# Fitting a nanobody to ribonuclease VapC

A surface that mixes nonpolar and charged groups poses a chemical problem: a binder gains by shielding the nonpolar groups from water, but pays for stripping water from the charges. The largely helical site studied here, on ribonuclease VapC from an unclassified Chloroflexota bacterium, was such a surface. All structures were computed, and every binding outcome was a prediction from a modeled interface rather than a measurement.

Target sequence: MAQVSFLLDTDILVDWLHGRPWTKELLRAKNTNLYCSSVTRKELLSKPGLRDRERRRVLSLMRHMRVLVVDQGIAAATSELLAKYASHSLQVEDALIAATAWQKKLPLLTRNRKHYEFIAEITLADLP

Starting nanobody (VHH): EVQLVESGGGLVQPGGSLRLSCTTSTSLDDILLIGWYRQAPGKQRELVASIIDDGIALYADSMKGRFTISRDNARNTVFLEMNNLTTEDTAVYYCNALPASPRKPSANYWGQGTQVTVSS

The two are predicted to dock like this:
């Protein structure tokens, strides 16, 4: 069976944690490999006022995916995207996610398509 | 809320060096991205360097090899060491921090800026 892989942006994981119905299809999908950035993990776990229950739900969600660290290659790619797309006001946090998708050759799943649609180096996945 | 205080700017001759400091009101562990931008007169603000993780830094290509970003977690301080400065490095340098709060689109915090002037 063919494996399908996605890099999940932070907003997708937030939707997941809030129980949005469409995110259940990601959990149930066979032959699907899910990834997120270590930047996204830090965002979710460092939220001010994070309750113990919320923390446990984040950690439980993280067990369903592989967390990708930012290495030197991704850092260099981030700088390249920021320079190339400066006219689009590309933010560093979005460039990091896009660079991860680019370097790891993963389609990016996000609801914030306008933040990424101008970046030729990556492929945006369709929402299920 | 994150407060950022820059210091270390000033007047320096070409070929000289400066070290900028940025002290934060919160732990650096609670900050997703922290680094330096600069703005020269009549130009857009541009990234100089940012620190992502322990040991991982972003640099703009023009600063390659001349500038070093580092952090001291015990002092909540980020440093920019600038060497072999030229007149083209003359700008206001701003510290910028993005705390780990993805829900606010303009959650970046900026310092007041510190002037760096490279002149004979």

Residues were numbered sequentially along each chain, not by an antibody scheme. Each candidate added one substitution to the best design so far, within the nanobody's binding loops, CDR1 to CDR3.

## 1. Ile52Tyr

Ile52, in CDR2, rested against the target's Val70 and Leu96. The Ile52Tyr candidate was predicted to be a far worse binder than the starting design and was discarded. It could not be placed reliably on the target, so its contacts were unknown. This nonpolar patch may have lacked room for a phenol ring.

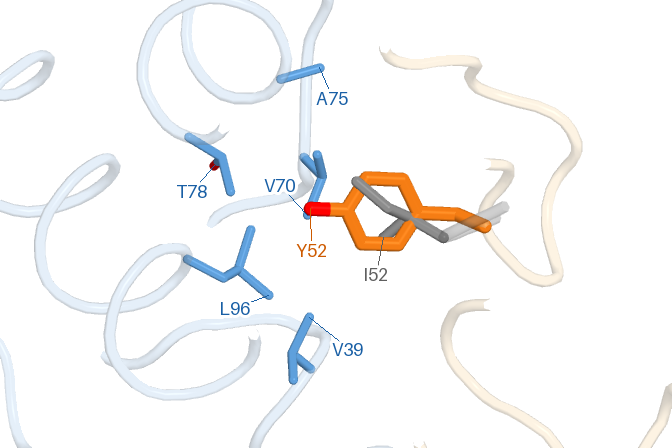
Ile52Tyr, with the old side chain in gray, the new one in orange, and target residues including Val70 and Leu96 in blue. Dashes in these pictures mark polar contacts in a single prediction; the description keeps to bonds found in a majority of the models.

## 2. Leu32Arg

Leu32, in CDR1, lay against target Val39, Lys42 and Glu43. With Leu32Arg, affinity was expected to decrease, and leucine stayed. No dependable binding geometry emerged. Despite the neighboring glutamate, a long, positive side chain plausibly fitted poorly beside a valine and a lysine.

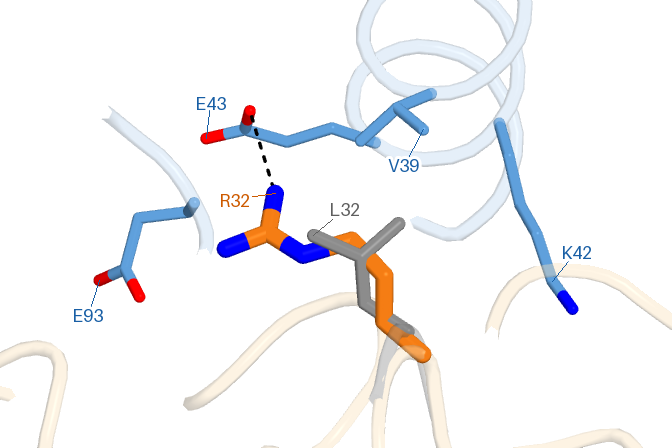
Leu32Arg with target Val39, Lys42, Glu43 and Glu93.

## 3. Leu58Tyr

Leu58, in CDR2, touched target Ala75 and Thr78. Against the starting design, Leu58Tyr lost on predicted affinity and was dropped. Its position on the target was uncertain, but these small helical residues may have brought the backbones too close to accommodate tyrosine.

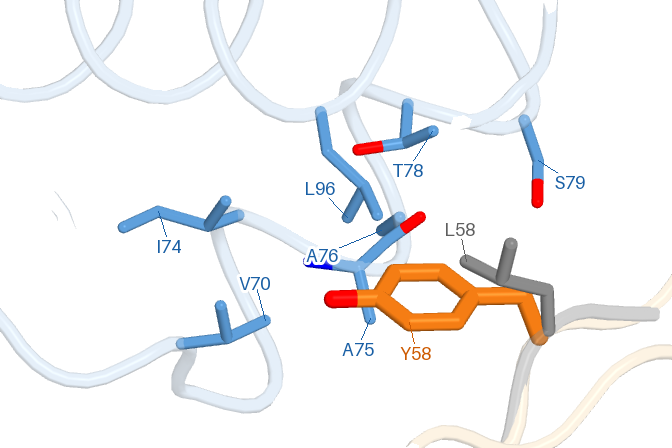
Leu58Tyr laid onto the earlier design's pose, near target Ala75, Thr78, Ser79 and Leu96.

## 4. Ala100Pro

Ala100, in CDR3, contacted target Ser46. Once Ala100Pro was made, the nanobody was predicted to grip more tightly, and it became the best design so far. Proline reached target Glu43 as well as Ser46, and the backbone of binder Ser101 gained a hydrogen bond to Glu43. The ring probably added packing surface while restricting the loop to a suitable shape.

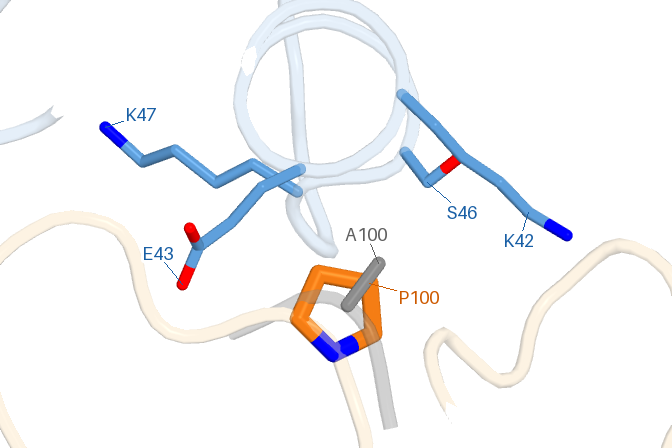
Ala100Pro with target Lys42, Glu43, Ser46 and Lys47.

## 5. Pro102Arg

In that design, CDR3's Pro102 sat against target Glu43 and Leu44. Pro102Arg brought no clear departure in predicted affinity and was not kept. Arginine touched target Val14 and Leu44, hydrogen-bonded to the Leu44 backbone and formed a salt bridge with Glu54. These gains may have been offset because it approached the target's positive Lys47, and because binder Arg103 lost its hydrogen bond and packing with target His18.

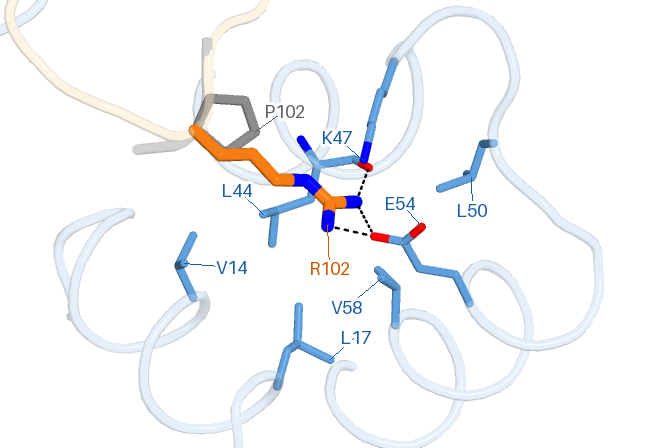
Pro102Arg with target Val14, Leu44, Lys47 and Glu54.

## 6. Pro105Leu

Pro105, also in CDR3, had no persistent contact with the target. The Pro105Leu candidate was modeled as about as good a binder as the best design so far, so proline remained. Leucine likewise found no lasting partner. Binder Lys104 gained a salt bridge with target Asp94 while binder Arg103 lost packing against His18, possibly an even exchange.

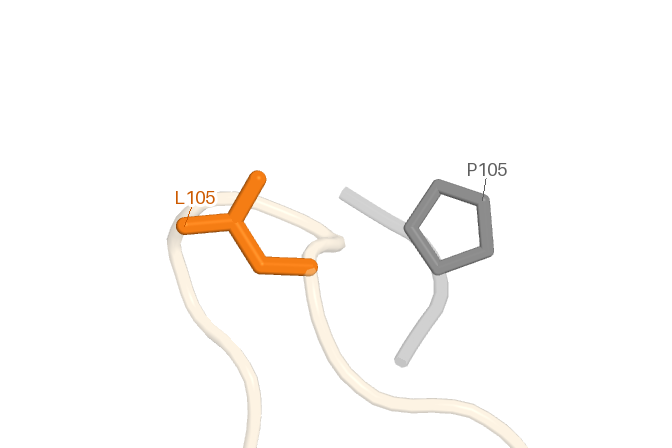
Pro105Leu, with the old binder laid onto the new pose and no target residue close enough to draw.

## 7. Leu32Tyr

Leu32Tyr put an aromatic ring where the binder's leucine met target Val39, Lys42 and Glu43. Affinity was predicted to fall, and the substitution was rejected. Tyrosine retained only Val39, and binder Pro102 lost contact with target Glu43 and Leu44. The rigid ring apparently could not follow the surface as leucine had, and may have displaced CDR3.

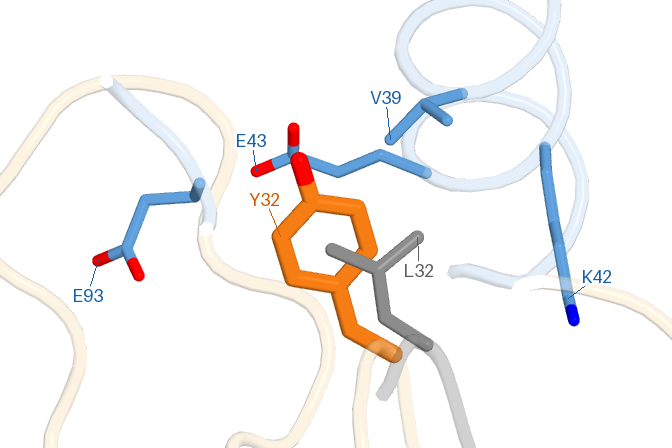
Leu32Tyr with target Val39, Lys42, Glu43 and Glu93.

## 8. Leu98Tyr

Leu98, in CDR3, only grazed target Glu93. Against the best design so far, Leu98Tyr lost heavily on predicted affinity and was set aside. Tyrosine lay against Glu93 and hydrogen-bonded to target Glu43, and binder Asp53 gained contact with target Lys42, but binder Ser101 lost its bond to Glu43. These changes did not readily explain so large a decline, although crowding the glutamates away from water may have contributed.

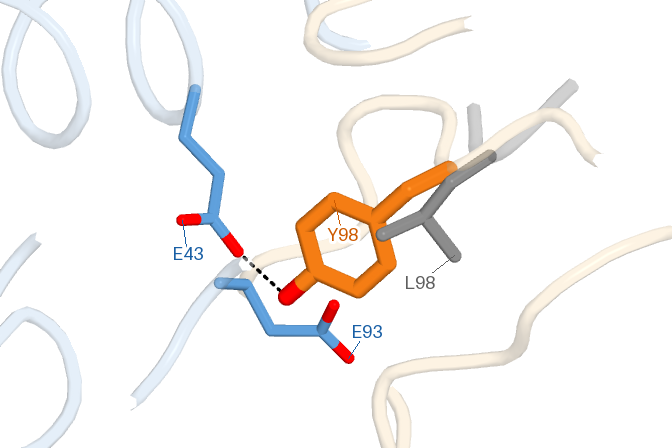
Leu98Tyr with target Glu43 and Glu93.

## 9. Pro102Asn

Pro102Asn replaced the binder proline beside target Glu43 and Leu44 with a small amide. The nanobody was expected to hold on about as tightly as before, and proline was retained. The asparagine's backbone hydrogen-bonded to Glu43, but proline's packing disappeared, as did binder Arg103's contacts with target His18. This position seemed able to trade interactions at little cost.

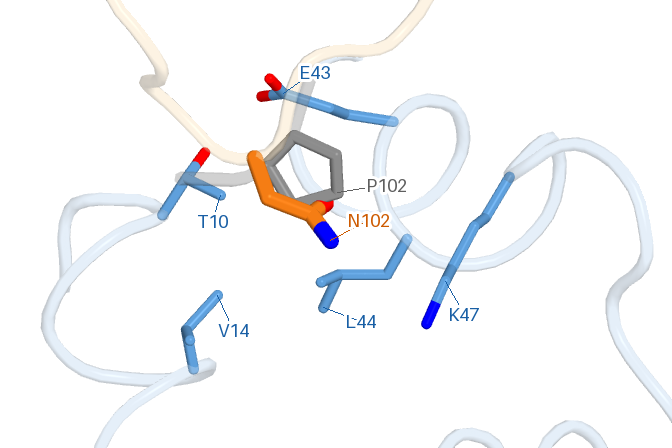
Pro102Asn with target Val14, Glu43, Leu44 and Lys47.

## 10. Asp53Tyr

Asp53, in CDR2, made only glancing contact with target Ser38. The affinity prediction for Asp53Tyr was an improvement, and it was carried forward with Ala100Pro.

Tyrosine hydrogen-bonded to the Ser38 backbone and lay against target Lys42. That lysine also gained a hydrogen bond with the backbone of binder Asp29 and was no longer close to the binder's positive Arg71. An aromatic ring can cover lysine's hydrocarbon stem, and these changes together probably outweighed the loss of binder Ser101's bond to target Glu43.

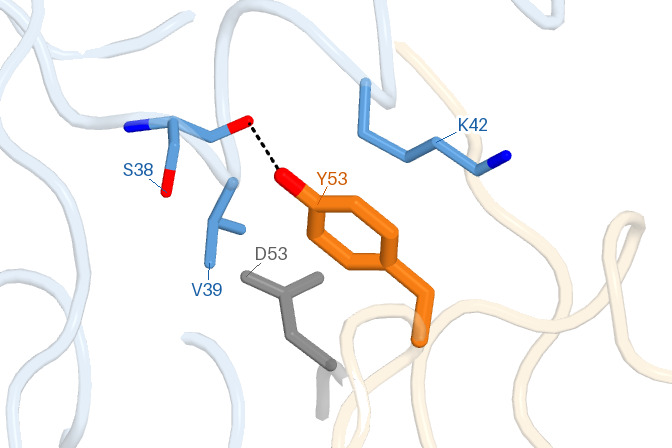
Asp53Tyr with target Ser38, Val39 and Lys42.

## 11. Leu32His

Binder Leu32 still spanned target Val39, Lys42 and Glu43. The Leu32His candidate was predicted to be a far worse binder than the best design so far and was discarded. Histidine, like tyrosine, kept only Val39. Since even this smaller ring was unfavorable, leucine's branched shape and nonpolar character probably mattered more than size alone.

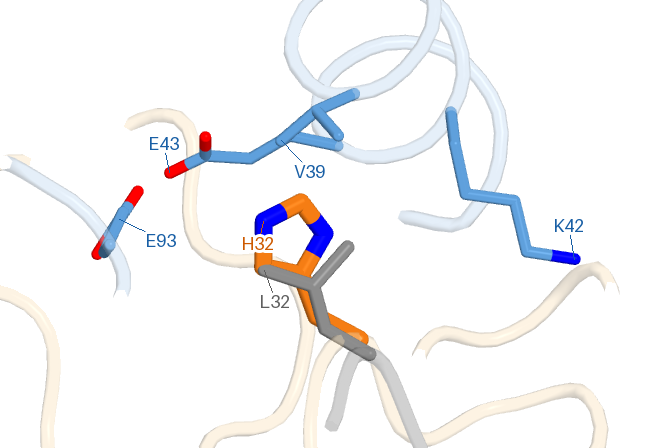
Leu32His with target Val39, Lys42, Glu43 and Glu93.

## 12. Tyr53Met

Binder Tyr53 combined a hydrogen bond to the target's Ser38 backbone with packing against Lys42. With Tyr53Met, affinity was expected to decrease, so tyrosine stayed. Methionine touched both residues, and binder Leu58 gained contact with target Ser79, but the hydrogen bond vanished. Flexible nonpolar packing apparently could not replace a ring bearing a hydroxyl.

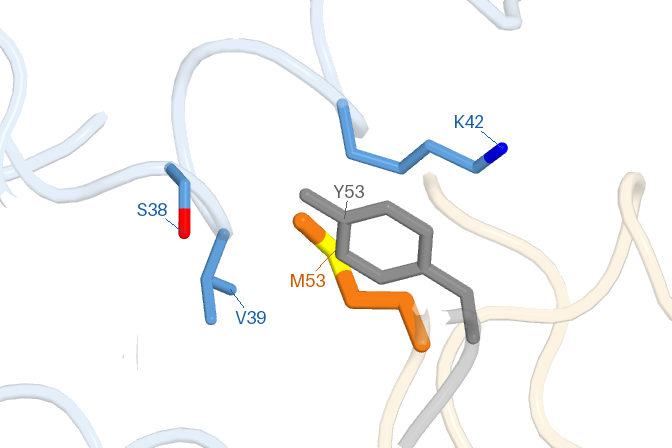
Tyr53Met with target Ser38, Val39 and Lys42.

## 13. Asp54Leu

Asp54, in CDR2, lightly brushed target Val70. Asp54Leu lost by a wide margin on computed affinity and was not adopted. Leucine made no stable target contact. Binder Ile52 lost touch with Val70, and binder Leu58 shifted from target Ala75 to Ser79. Aspartate may therefore have supported the loop shape that positioned its nonpolar neighbors.

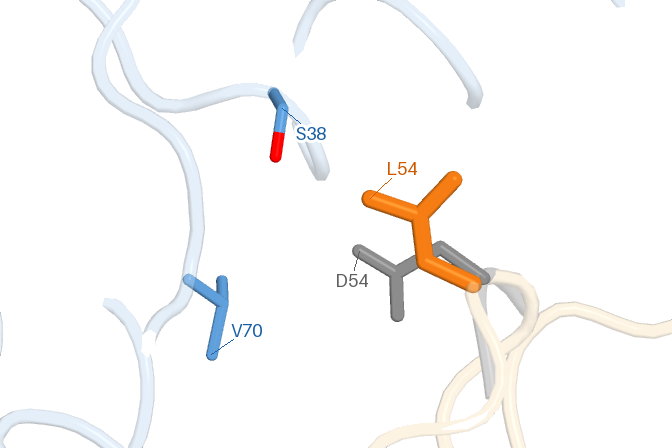
Asp54Leu with target Ser38 and Val70.

## 14. Leu28Phe

Leu28, in CDR1, had no consistent contact with the target. Once Leu28Phe was made, the nanobody was predicted to grip more tightly, and the substitution joined Asp53Tyr and Ala100Pro. Phenylalanine did not engage the target consistently either, so the contacts left the gain unexplained. Better packing within the nanobody was one possibility.

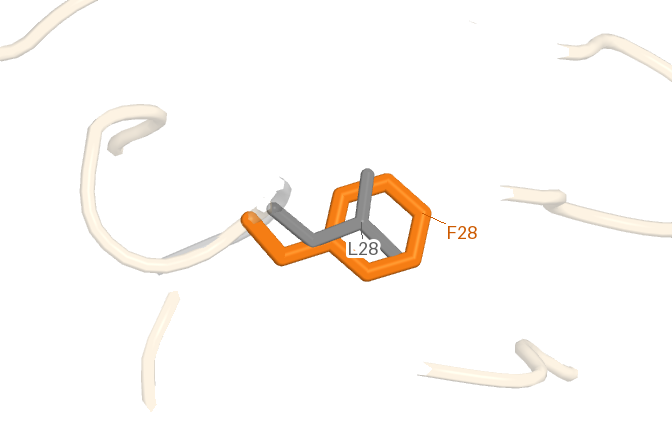
Leu28Phe, with no target residue close enough to draw.

## 15. Leu98Asn

Binder Leu98 now rested against target Glu93. The affinity prediction for Leu98Asn was a decline from the best design so far, and leucine was kept. Asparagine still touched Glu93, and binder Lys104 gained a hydrogen bond to target Tyr116, so the contacts did not account for the decline. Together with Leu98Tyr, it suggested that polar groups were costly at this position.

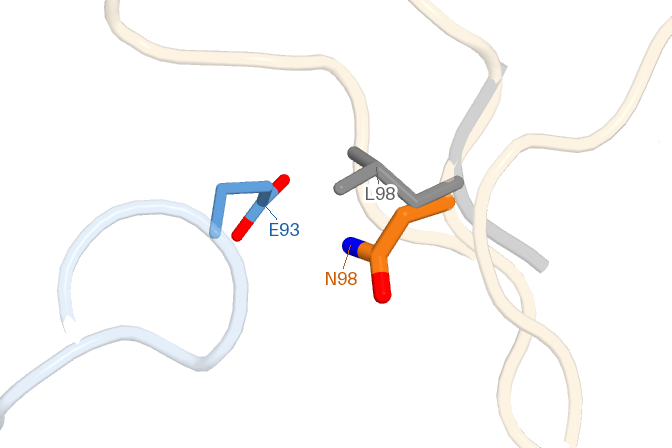
Leu98Asn with target Glu93.

## The resulting design

The best design overall carried Leu28Phe, Asp53Tyr and Ala100Pro. It was predicted to bind far better than the starting nanobody, and its interface was modeled with confidence.

Final sequence: EVQLVESGGGLVQPGGSLRLSCTTSTSFDDILLIGWYRQAPGKQRELVASIIYDGIALYADSMKGRFTISRDNARNTVFLEMNNLTTEDTAVYYCNALPPSPRKPSANYWGQGTQVTVSS

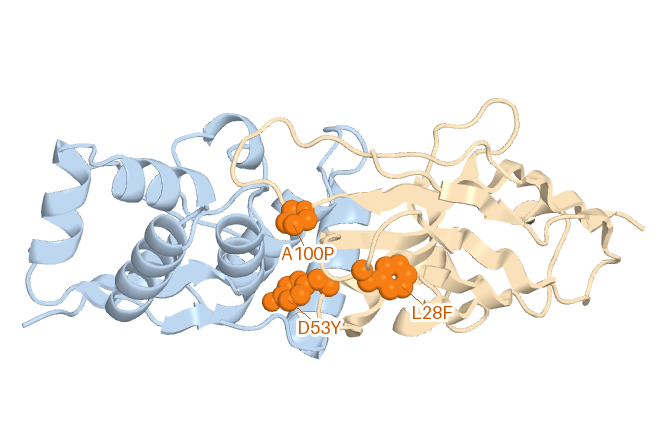
The final complex, with the target in pale blue, the binder in pale orange, and side chains that differ from the start as orange spheres.

## What this target wants from a binder

The predictions favored aliphatic side chains at the heart of the interface. Binder Leu32 covered target Val39, Lys42 and Glu43; Ile52 and Leu58 shared the target patch of Val70, Ala75, Thr78 and Leu96; and Leu98 met target Glu93. Binder Leu33, never varied, covered target Val92, Glu93 and Leu96.

Around these, the predictions favored a hydrogen-bonding aromatic at binder position 53, facing target Ser38 and Lys42, and proline at 100, against target Lys42, Glu43 and Ser46. They also preferred the binder's Phe28 and Asp54, perhaps as loop supports. Further polar contacts, not tested by substitution, joined the backbones of binder Asp29 and Tyr59 to target Lys42 and Ser79, respectively, and binder Lys104 to target Asp94 and His115. The substitutions tried at binder positions 102 and 105 made little difference.

The models argued against tyrosine at binder positions 52 and 58, charged or polar replacements for Leu32, polar replacements for Leu98, methionine in place of Tyr53, and leucine at 54. A new hydrogen bond or salt bridge was not enough to ensure higher predicted affinity, and the favored designs all kept the aliphatic core intact.